# Side-chain chemistry of a minibinder against a GIY-YIG domain

This site on a bacterial GIY-YIG domain-containing protein posed a mixed chemical problem. It offered a strand edge with backbone groups available for hydrogen bonding, a loop rich in nonpolar side chains, and a scattering of lysines and arginines. A binder had to cover the greasy surface without stranding polar groups away from water.

Target sequence: MRSFYVYIMASKRNGTLYVGSTVDLIKRVWQHKQKVVPAFTATYNVHILVYYEIHQSYIEAARREKRFKNWPRQWKINTIEQLNSEWRDLYEDICR

Starting minibinder, 66 residues: MRTLENFTIELLKDLKEEWTEALKTGDGNNWAAYDEDDNLLMSSTPEVIIDFIERIAKTIIEKENQ

The predicted pose of the binder on its target:
């Protein structure tokens, strides 16, 4: 069974937000931290993993990601803070 | 300082392969970045990913010519 991740990176608490999806969350977050991601995203230093979800199908993950992109910023913030009120970097948690 | 130039040729080849595969499968084609005022800074397109692959390829060539 393949896992699909929808995740949010941030530059800081309430900073620049990056919404994306991936099949390999650890590797993709590492790329963000190393600034080896497409386009100018490295310029905005979105290096903190502040939220992620696991889905068991590509279609579910894609629908969820599209919803996040269409949401007002406050709804994205509410989603982050519901489980991560301190905007902790979750990267070490997933690297276990 | 350019981030890609700090990487070994081996890692750059792995990155190129990964993002080439992402272009084919759609993994990594679904992202967007927003600033603090909720302005869209950029979203994924094939052109953005292709540009990144080309930058990686150019960096590999430059390092091989050292």
């Amino acid at each position: 069974m393949r896992s699909f991740y929808v995740y949010i990176m941030a530059s800081k608490r309430n900073g620049t937000l990056y919404v994306g999806s991936t099949v390999d969350l650890i590797k993709r977050v590492w790329q963000h931290k190393q600034k080896v991601v497409p386009a100018f995203t490295a310029t905005y230093n979105v290096h903190i993993l502040v939220y992620y979800e696991i889905h068991q199908s590509y279609i579910e993950a894609a629908r969820r990601e599209k919803r996040f992109k269409n949401w007002p910023r406050q709804w994205k913030i509410n989603t982050i803070e519901q489980l991560n009120s301190e905007w902790r970097d979750l990267y070490e948690d997933i690297c276990r | 300082m350019r981030t890609l130039e700090n990487f070994t040729i081996e890692l750059l080849k792995d990155l190129k392969e990964e993002w080439t595969e992402a272009l084919k499968t759609g993994d990594g084609n679904n992202w967007a970045a927003y600033d603090e005022d909720d302005n869209l800074l950029m979203s994924s397109t094939p052109e953005v990913i292709i540009d990144f692959i080309e930058r990686i390829a150019k960096t590999i060539i430059e390092k091989e010519n050292q």

In the starting design, the binder's first strand paired with target L17 and V19, while its helices gathered around target V36, V37 and P38. All structures and binding effects described here were computed, not measured. Each mutant was made from the running best and compared with it, and only improvements were carried forward.

## 1. D27K

The D27K mutant's predicted affinity rose above that of the starting design. In this binder loop, aspartate had only grazed target V23, whereas the longer lysine lay against target Y58. Elsewhere, binder D14 gained a salt bridge to target K27, and binder W31 lost a backbone hydrogen bond to target E65, so the source of the gain was uncertain. This mutant became the running best.

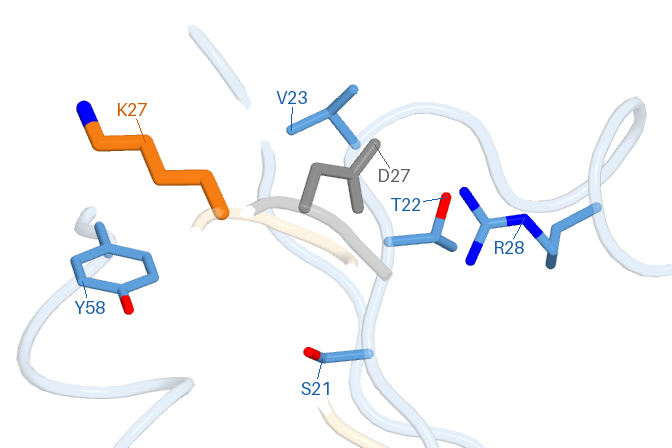
D27K, with the old side chain in gray, the new one in orange, and target residues including V23 and Y58 in blue. Only one of the repeated predictions is pictured each time, with dashes for its possible hydrogen bonds; some don't hold up in repeat predictions, and the text doesn't count them.

## 2. F52R

As a result of F52R, computed affinity decreased. Phenylalanine in the binder's third helix had covered target V36, V37 and P38. Arginine instead hydrogen-bonded to the backbone of those valines, apparently poor compensation for the lost nonpolar contact.

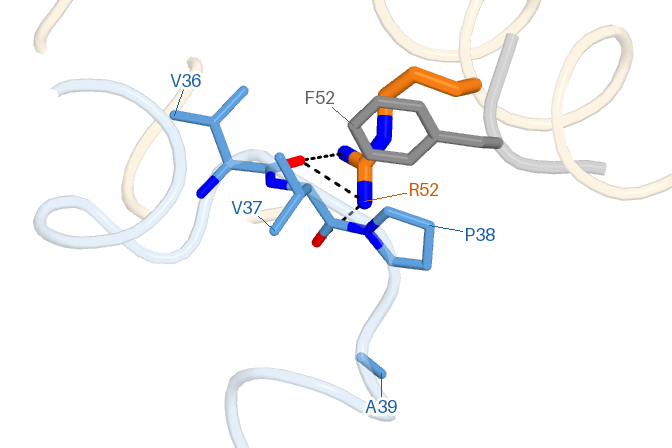
F52R beside target V36, V37, P38 and A39.

## 3. E36W

Relative to the running best, E36W made the design a far poorer predicted binder. The loop glutamate had formed a salt bridge with target K12, touched target G15, and hydrogen-bonded through its backbone to target R73. The mutant could not be placed reliably on the target, leaving lost charge and added bulk as plausible but unconfirmed causes.

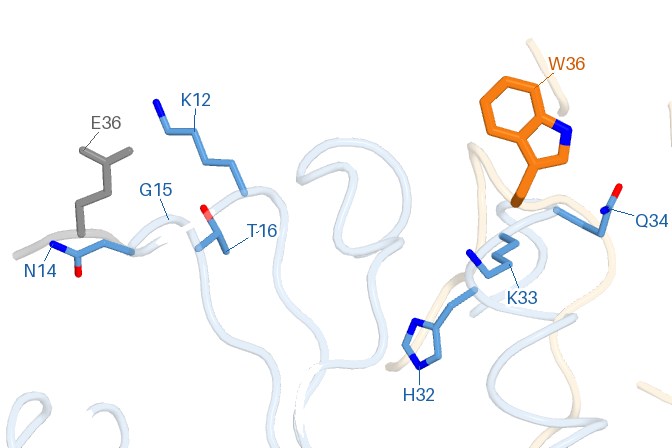
E36W laid onto the earlier design's pose, near target K12, N14, G15 and T16.

## 4. D35Q

The D35Q mutant looked like a large step backward in the predictions. This loop aspartate had made a backbone hydrogen bond to target R73, and no trustworthy bound arrangement emerged with glutamine. Aspartate often stabilizes turns, but the contacts themselves did not explain the loss.

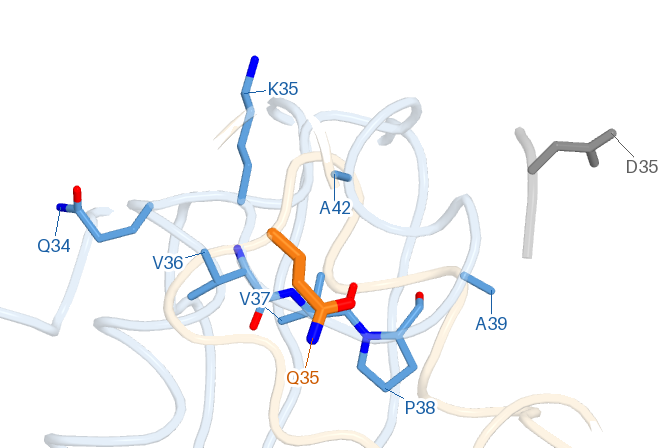
D35Q superimposed on the earlier design's pose, with target residues including K35, V36, V37 and P38.

## 5. N30S

The N30S mutant's modelled affinity stayed about level with the running best. Serine kept this loop position's backbone pairing with target S21 and added hydrogen bonds to target E65 and K69. Exposed polar groups already bond well to water, which may be why new partners brought no clear benefit.

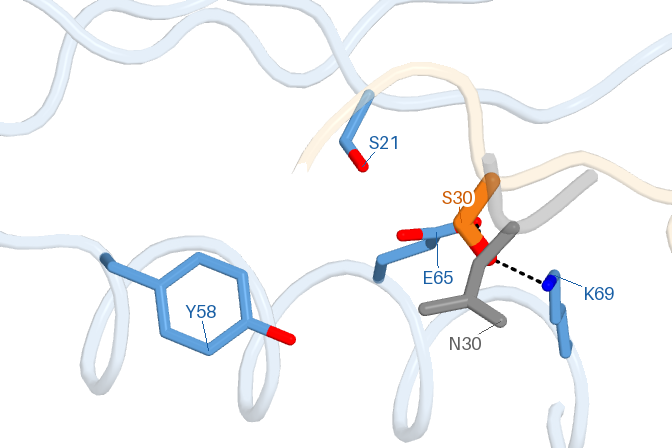
N30S among target S21, Y58, E65 and K69.

## 6. M42E

With M42E, predicted affinity increased. Methionine on the binder's second strand had rested against target A39 and F40. Glutamate preserved those contacts, reached target Y44, and hydrogen-bonded to the backbone of target F40 and T41 and to the T41 side chain. A carboxylate suits the exposed amide groups at the start of a helix, which probably accounted for the gain. The mutation was carried forward.

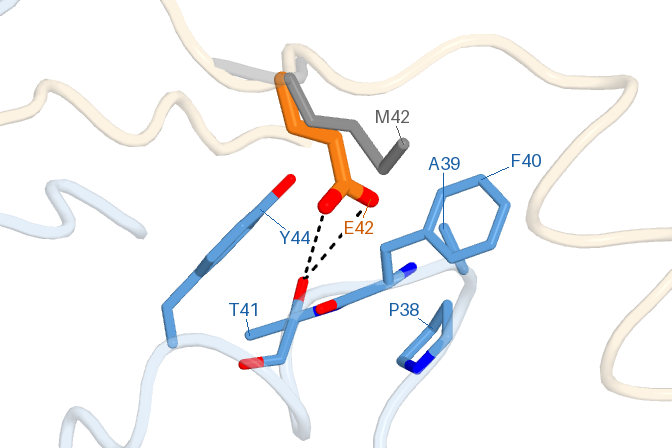
M42E beside target A39, F40, T41 and Y44.

## 7. F7L

Compared with the running best, F7L gave a better predicted binder. Phenylalanine, just after the binder's first helix, had touched target W30, Q34 and V36. Leucine retained only V36, while binder T3 gained a hydrogen bond to the backbone of target K35. The smaller side chain may have let the neighboring helix settle more comfortably. F7L joined the running best.

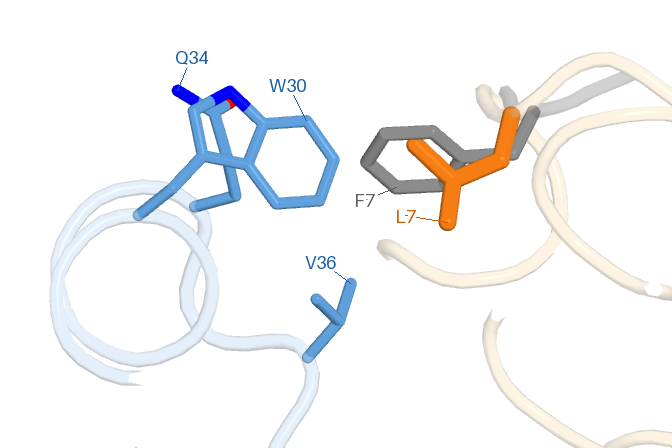
F7L facing target W30, Q34 and V36.

## 8. W19K

The W19K mutant looked like a step backward in computed binding. Tryptophan in the binder's second helix had lain against target R28 and P38 and hydrogen-bonded to target Q31. Lysine kept the hydrogen bond, but gave up the packing and brought a positive charge near R28. Either change could have contributed.

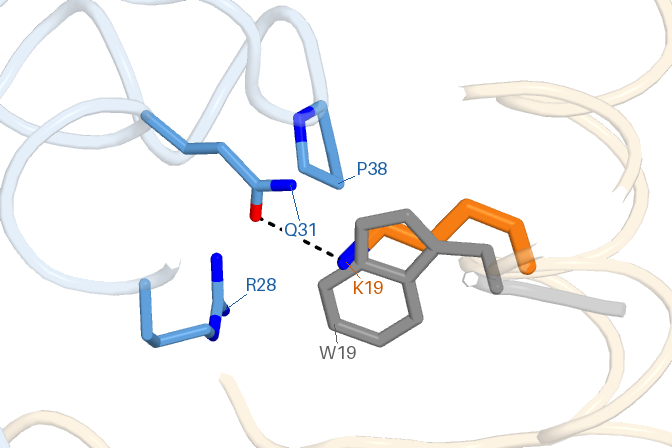
W19K near target R28, Q31 and P38.

## 9. G28P

The G28P mutant's predicted affinity sank below the running best. The loop glycine had made a backbone hydrogen bond to target R28. Proline instead touched target S21, T22, V23 and Y58, with backbone hydrogen bonds to S21 and T22, while binder G26 lost its bond to Y58. The rigid ring may have forced a less favorable loop shape despite the broader contact.

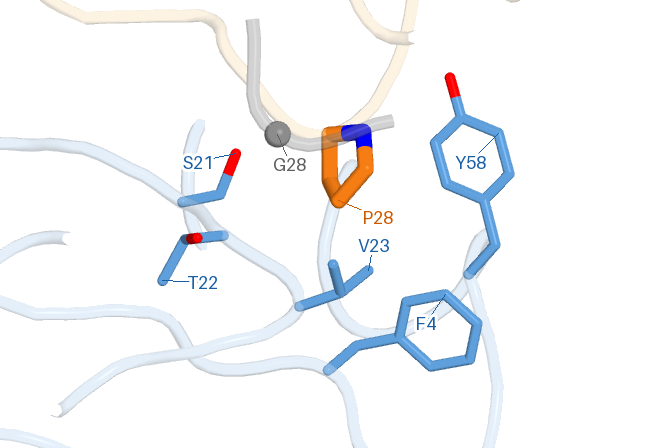
G28P beside target S21, T22, V23 and Y58.

## 10. W19R

After W19R, computed affinity roughly held. Arginine lost tryptophan's contact with target P38 but kept the hydrogen bond to target Q31. Unlike lysine, it also stayed against target R28, perhaps because flat guanidinium groups can stack despite their like charges. The running best retained tryptophan.

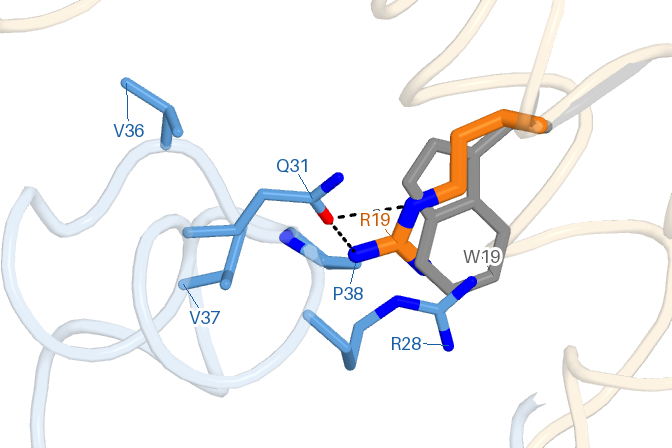
W19R with target R28, Q31 and P38 nearby.

## 11. K27D

Relative to the running best, the reversion K27D made a poorer predicted binder. Aspartate touched target Y58 here, as lysine had, so merely reaching that ring did not explain lysine's advantage. Binder N30 lost its backbone pairing with target S21, suggesting an effect on how the loop sat.

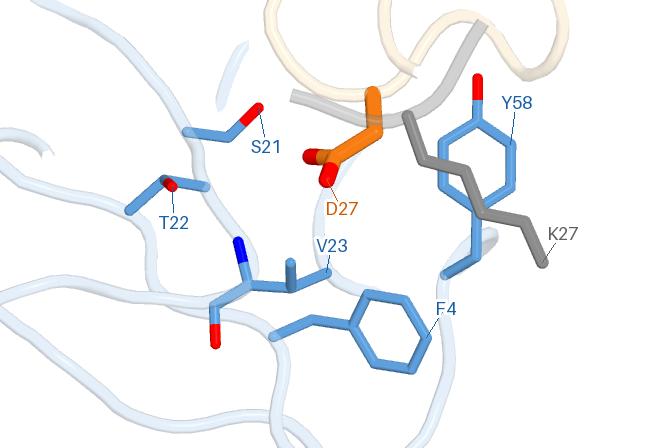
K27D near target S21, T22, V23 and Y58.

## 12. A32I

The A32I mutant looked like a wash in the predictions. Like alanine, isoleucine on the binder's first strand paired with the backbone of target V19 and touched target K69. The extra bulk found no new partner, and binder D38 lost its polar links to target R73 and K76 without evident net cost.

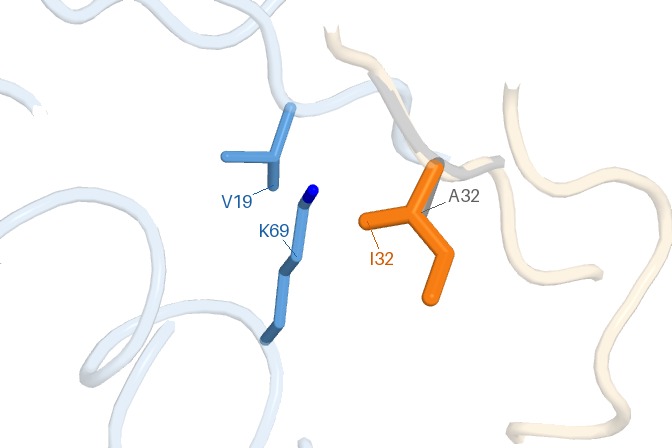
A32I beside target V19 and K69.

## 13. N29T

The N29T mutant's expected affinity stayed roughly level with the running best. The loop asparagine had only brushed target S21, and threonine found no consistent partner, so this side chain probably contributed little. Binder N30 again lost its pairing with S21, indicating that this loss need not bring a penalty.

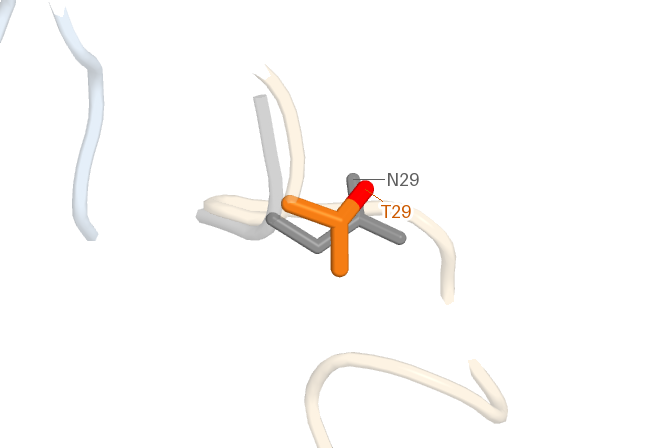
N29T, with no target residue close enough to be drawn.

## 14. A33I

As a result of A33I, predicted affinity increased. Alanine on the binder's first strand had touched target Y18 and Y44, and isoleucine extended that contact to target T41. Its branched, nonpolar side chain suits a strand and probably filled space that a methyl group had left open. This mutant became the running best.

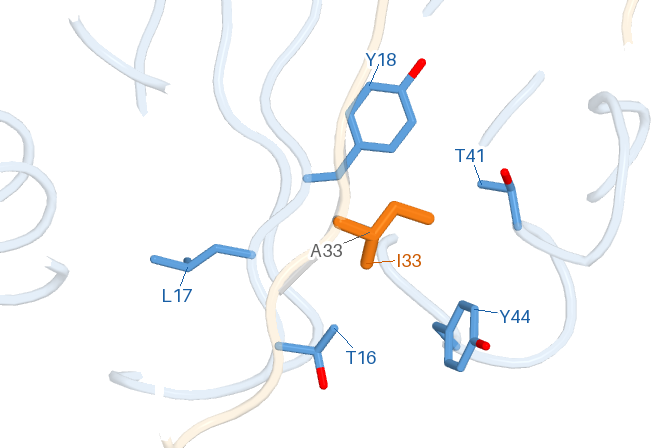
A33I among target Y18, T41 and Y44.

## 15. D38G

Set against the running best, D38G gave a roughly equivalent predicted binder. The loop aspartate had leaned on target R73, hydrogen-bonded to its backbone, and formed a salt bridge with target K76. Glycine kept only a glancing contact with R73. Those interactions apparently added little, perhaps because water competed for them. The mutation was not kept.

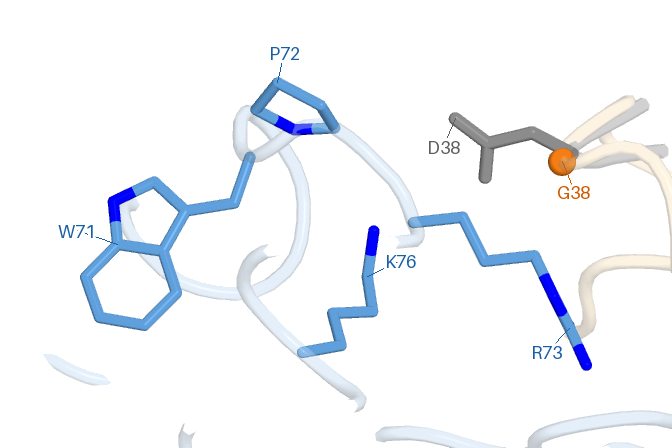
D38G near target W71, P72, R73 and K76.

## 16. F52I

The F52I mutant looked like a major setback in computed binding. Phenylalanine had spanned target V36, V37 and P38, whereas isoleucine reached only V37. Binder W31 also lost target P38, and binder I33 lost target T41. Nonpolar character alone seemed insufficient without the ring's breadth.

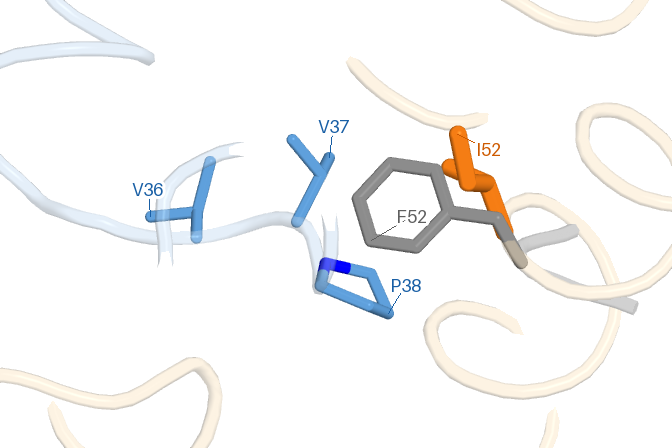
F52I facing target V36, V37 and P38.

## 17. F52R

The predicted affinity of F52R, now in a background that had gained M42E+F7L+A33I, sank far below the running best. Arginine left target V36, V37 and P38 for target F40, while binder T3 and L4 moved from target V36 to A39. This suggested that the phenylalanine had helped hold the helices in position.

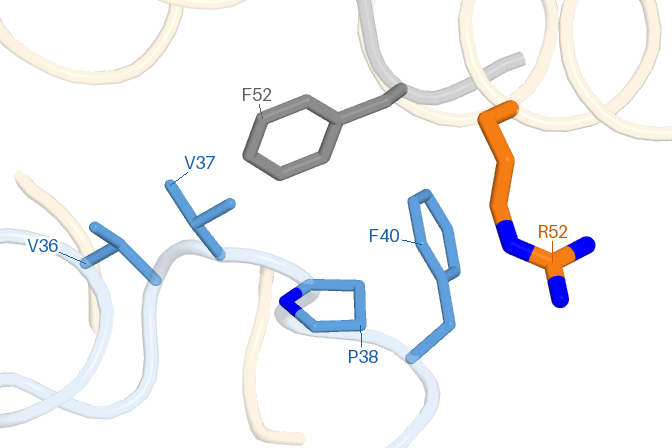
F52R with target V36, V37, P38 and F40.

## 18. W19R

When W19R was repeated with A33I present, computed affinity decreased sharply. Arginine again kept contact with target Q31 and the like-charged R28 while losing P38. This time, binder L15 also lost target V36, and binder V48 lost target A39. Arginine's own contacts did not explain the different outcome, so tolerance for it seemed to depend on the surrounding design.

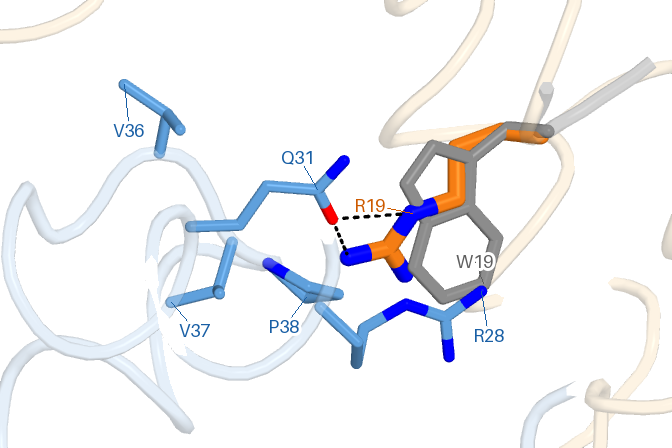
W19R beside target R28, Q31, V36 and P38.

## 19. K27D

Relative to the running best, which now carried A33I, K27D made a far poorer predicted binder. Lysine had rested on target Y58, despite the nearby positive charge of target R2. Aspartate touched target V23 instead, and binder G26 and G28 lost their backbone hydrogen bonds to target Y58 and R28, respectively. Loop positioning again seemed a likelier explanation than simple charge attraction.

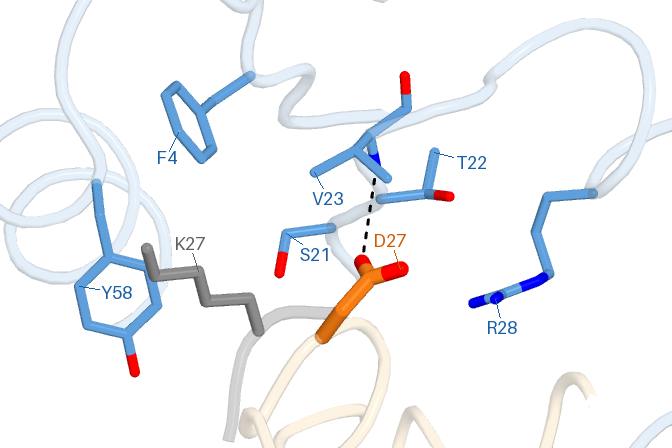
K27D among target S21, V23, R28 and Y58.

## The best design and what the target favored

The best design carried F7L+D27K+A33I+M42E. It was predicted to bind far better than the start, and its interface was modelled with confidence.

Final sequence: MRTLENLTIELLKDLKEEWTEALKTGKGNNWAIYDEDDNLLESSTPEVIIDFIERIAKTIIEKENQ

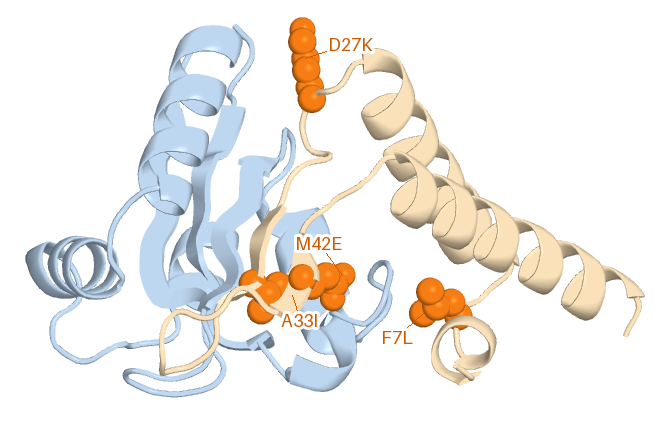
The whole final complex, with the target in pale blue, the binder in pale orange, and side chains that differ from the start as orange spheres.

The predictions favored a binder whose A32 and Y34 paired with the target's strand edge, with a branched nonpolar side chain at binder position 33 against target Y18, T41 and Y44. Over target V36, V37 and P38, they favored a broad aromatic ring at binder position 52, supported by tryptophan at 19 and the more compact leucine at 7.

Among the binder's polar positions, they preferred glutamate at 42 for hydrogen bonds to target F40 and T41, lysine over aspartate at 27, and retention of D35 and E36. Binder positions 29, 30, 32 and 38 tolerated the substitutions tried without benefiting. The predictions argued against proline at binder position 28, glutamine at 35, tryptophan at 36, a positive charge at 19, and loss of the ring at 52.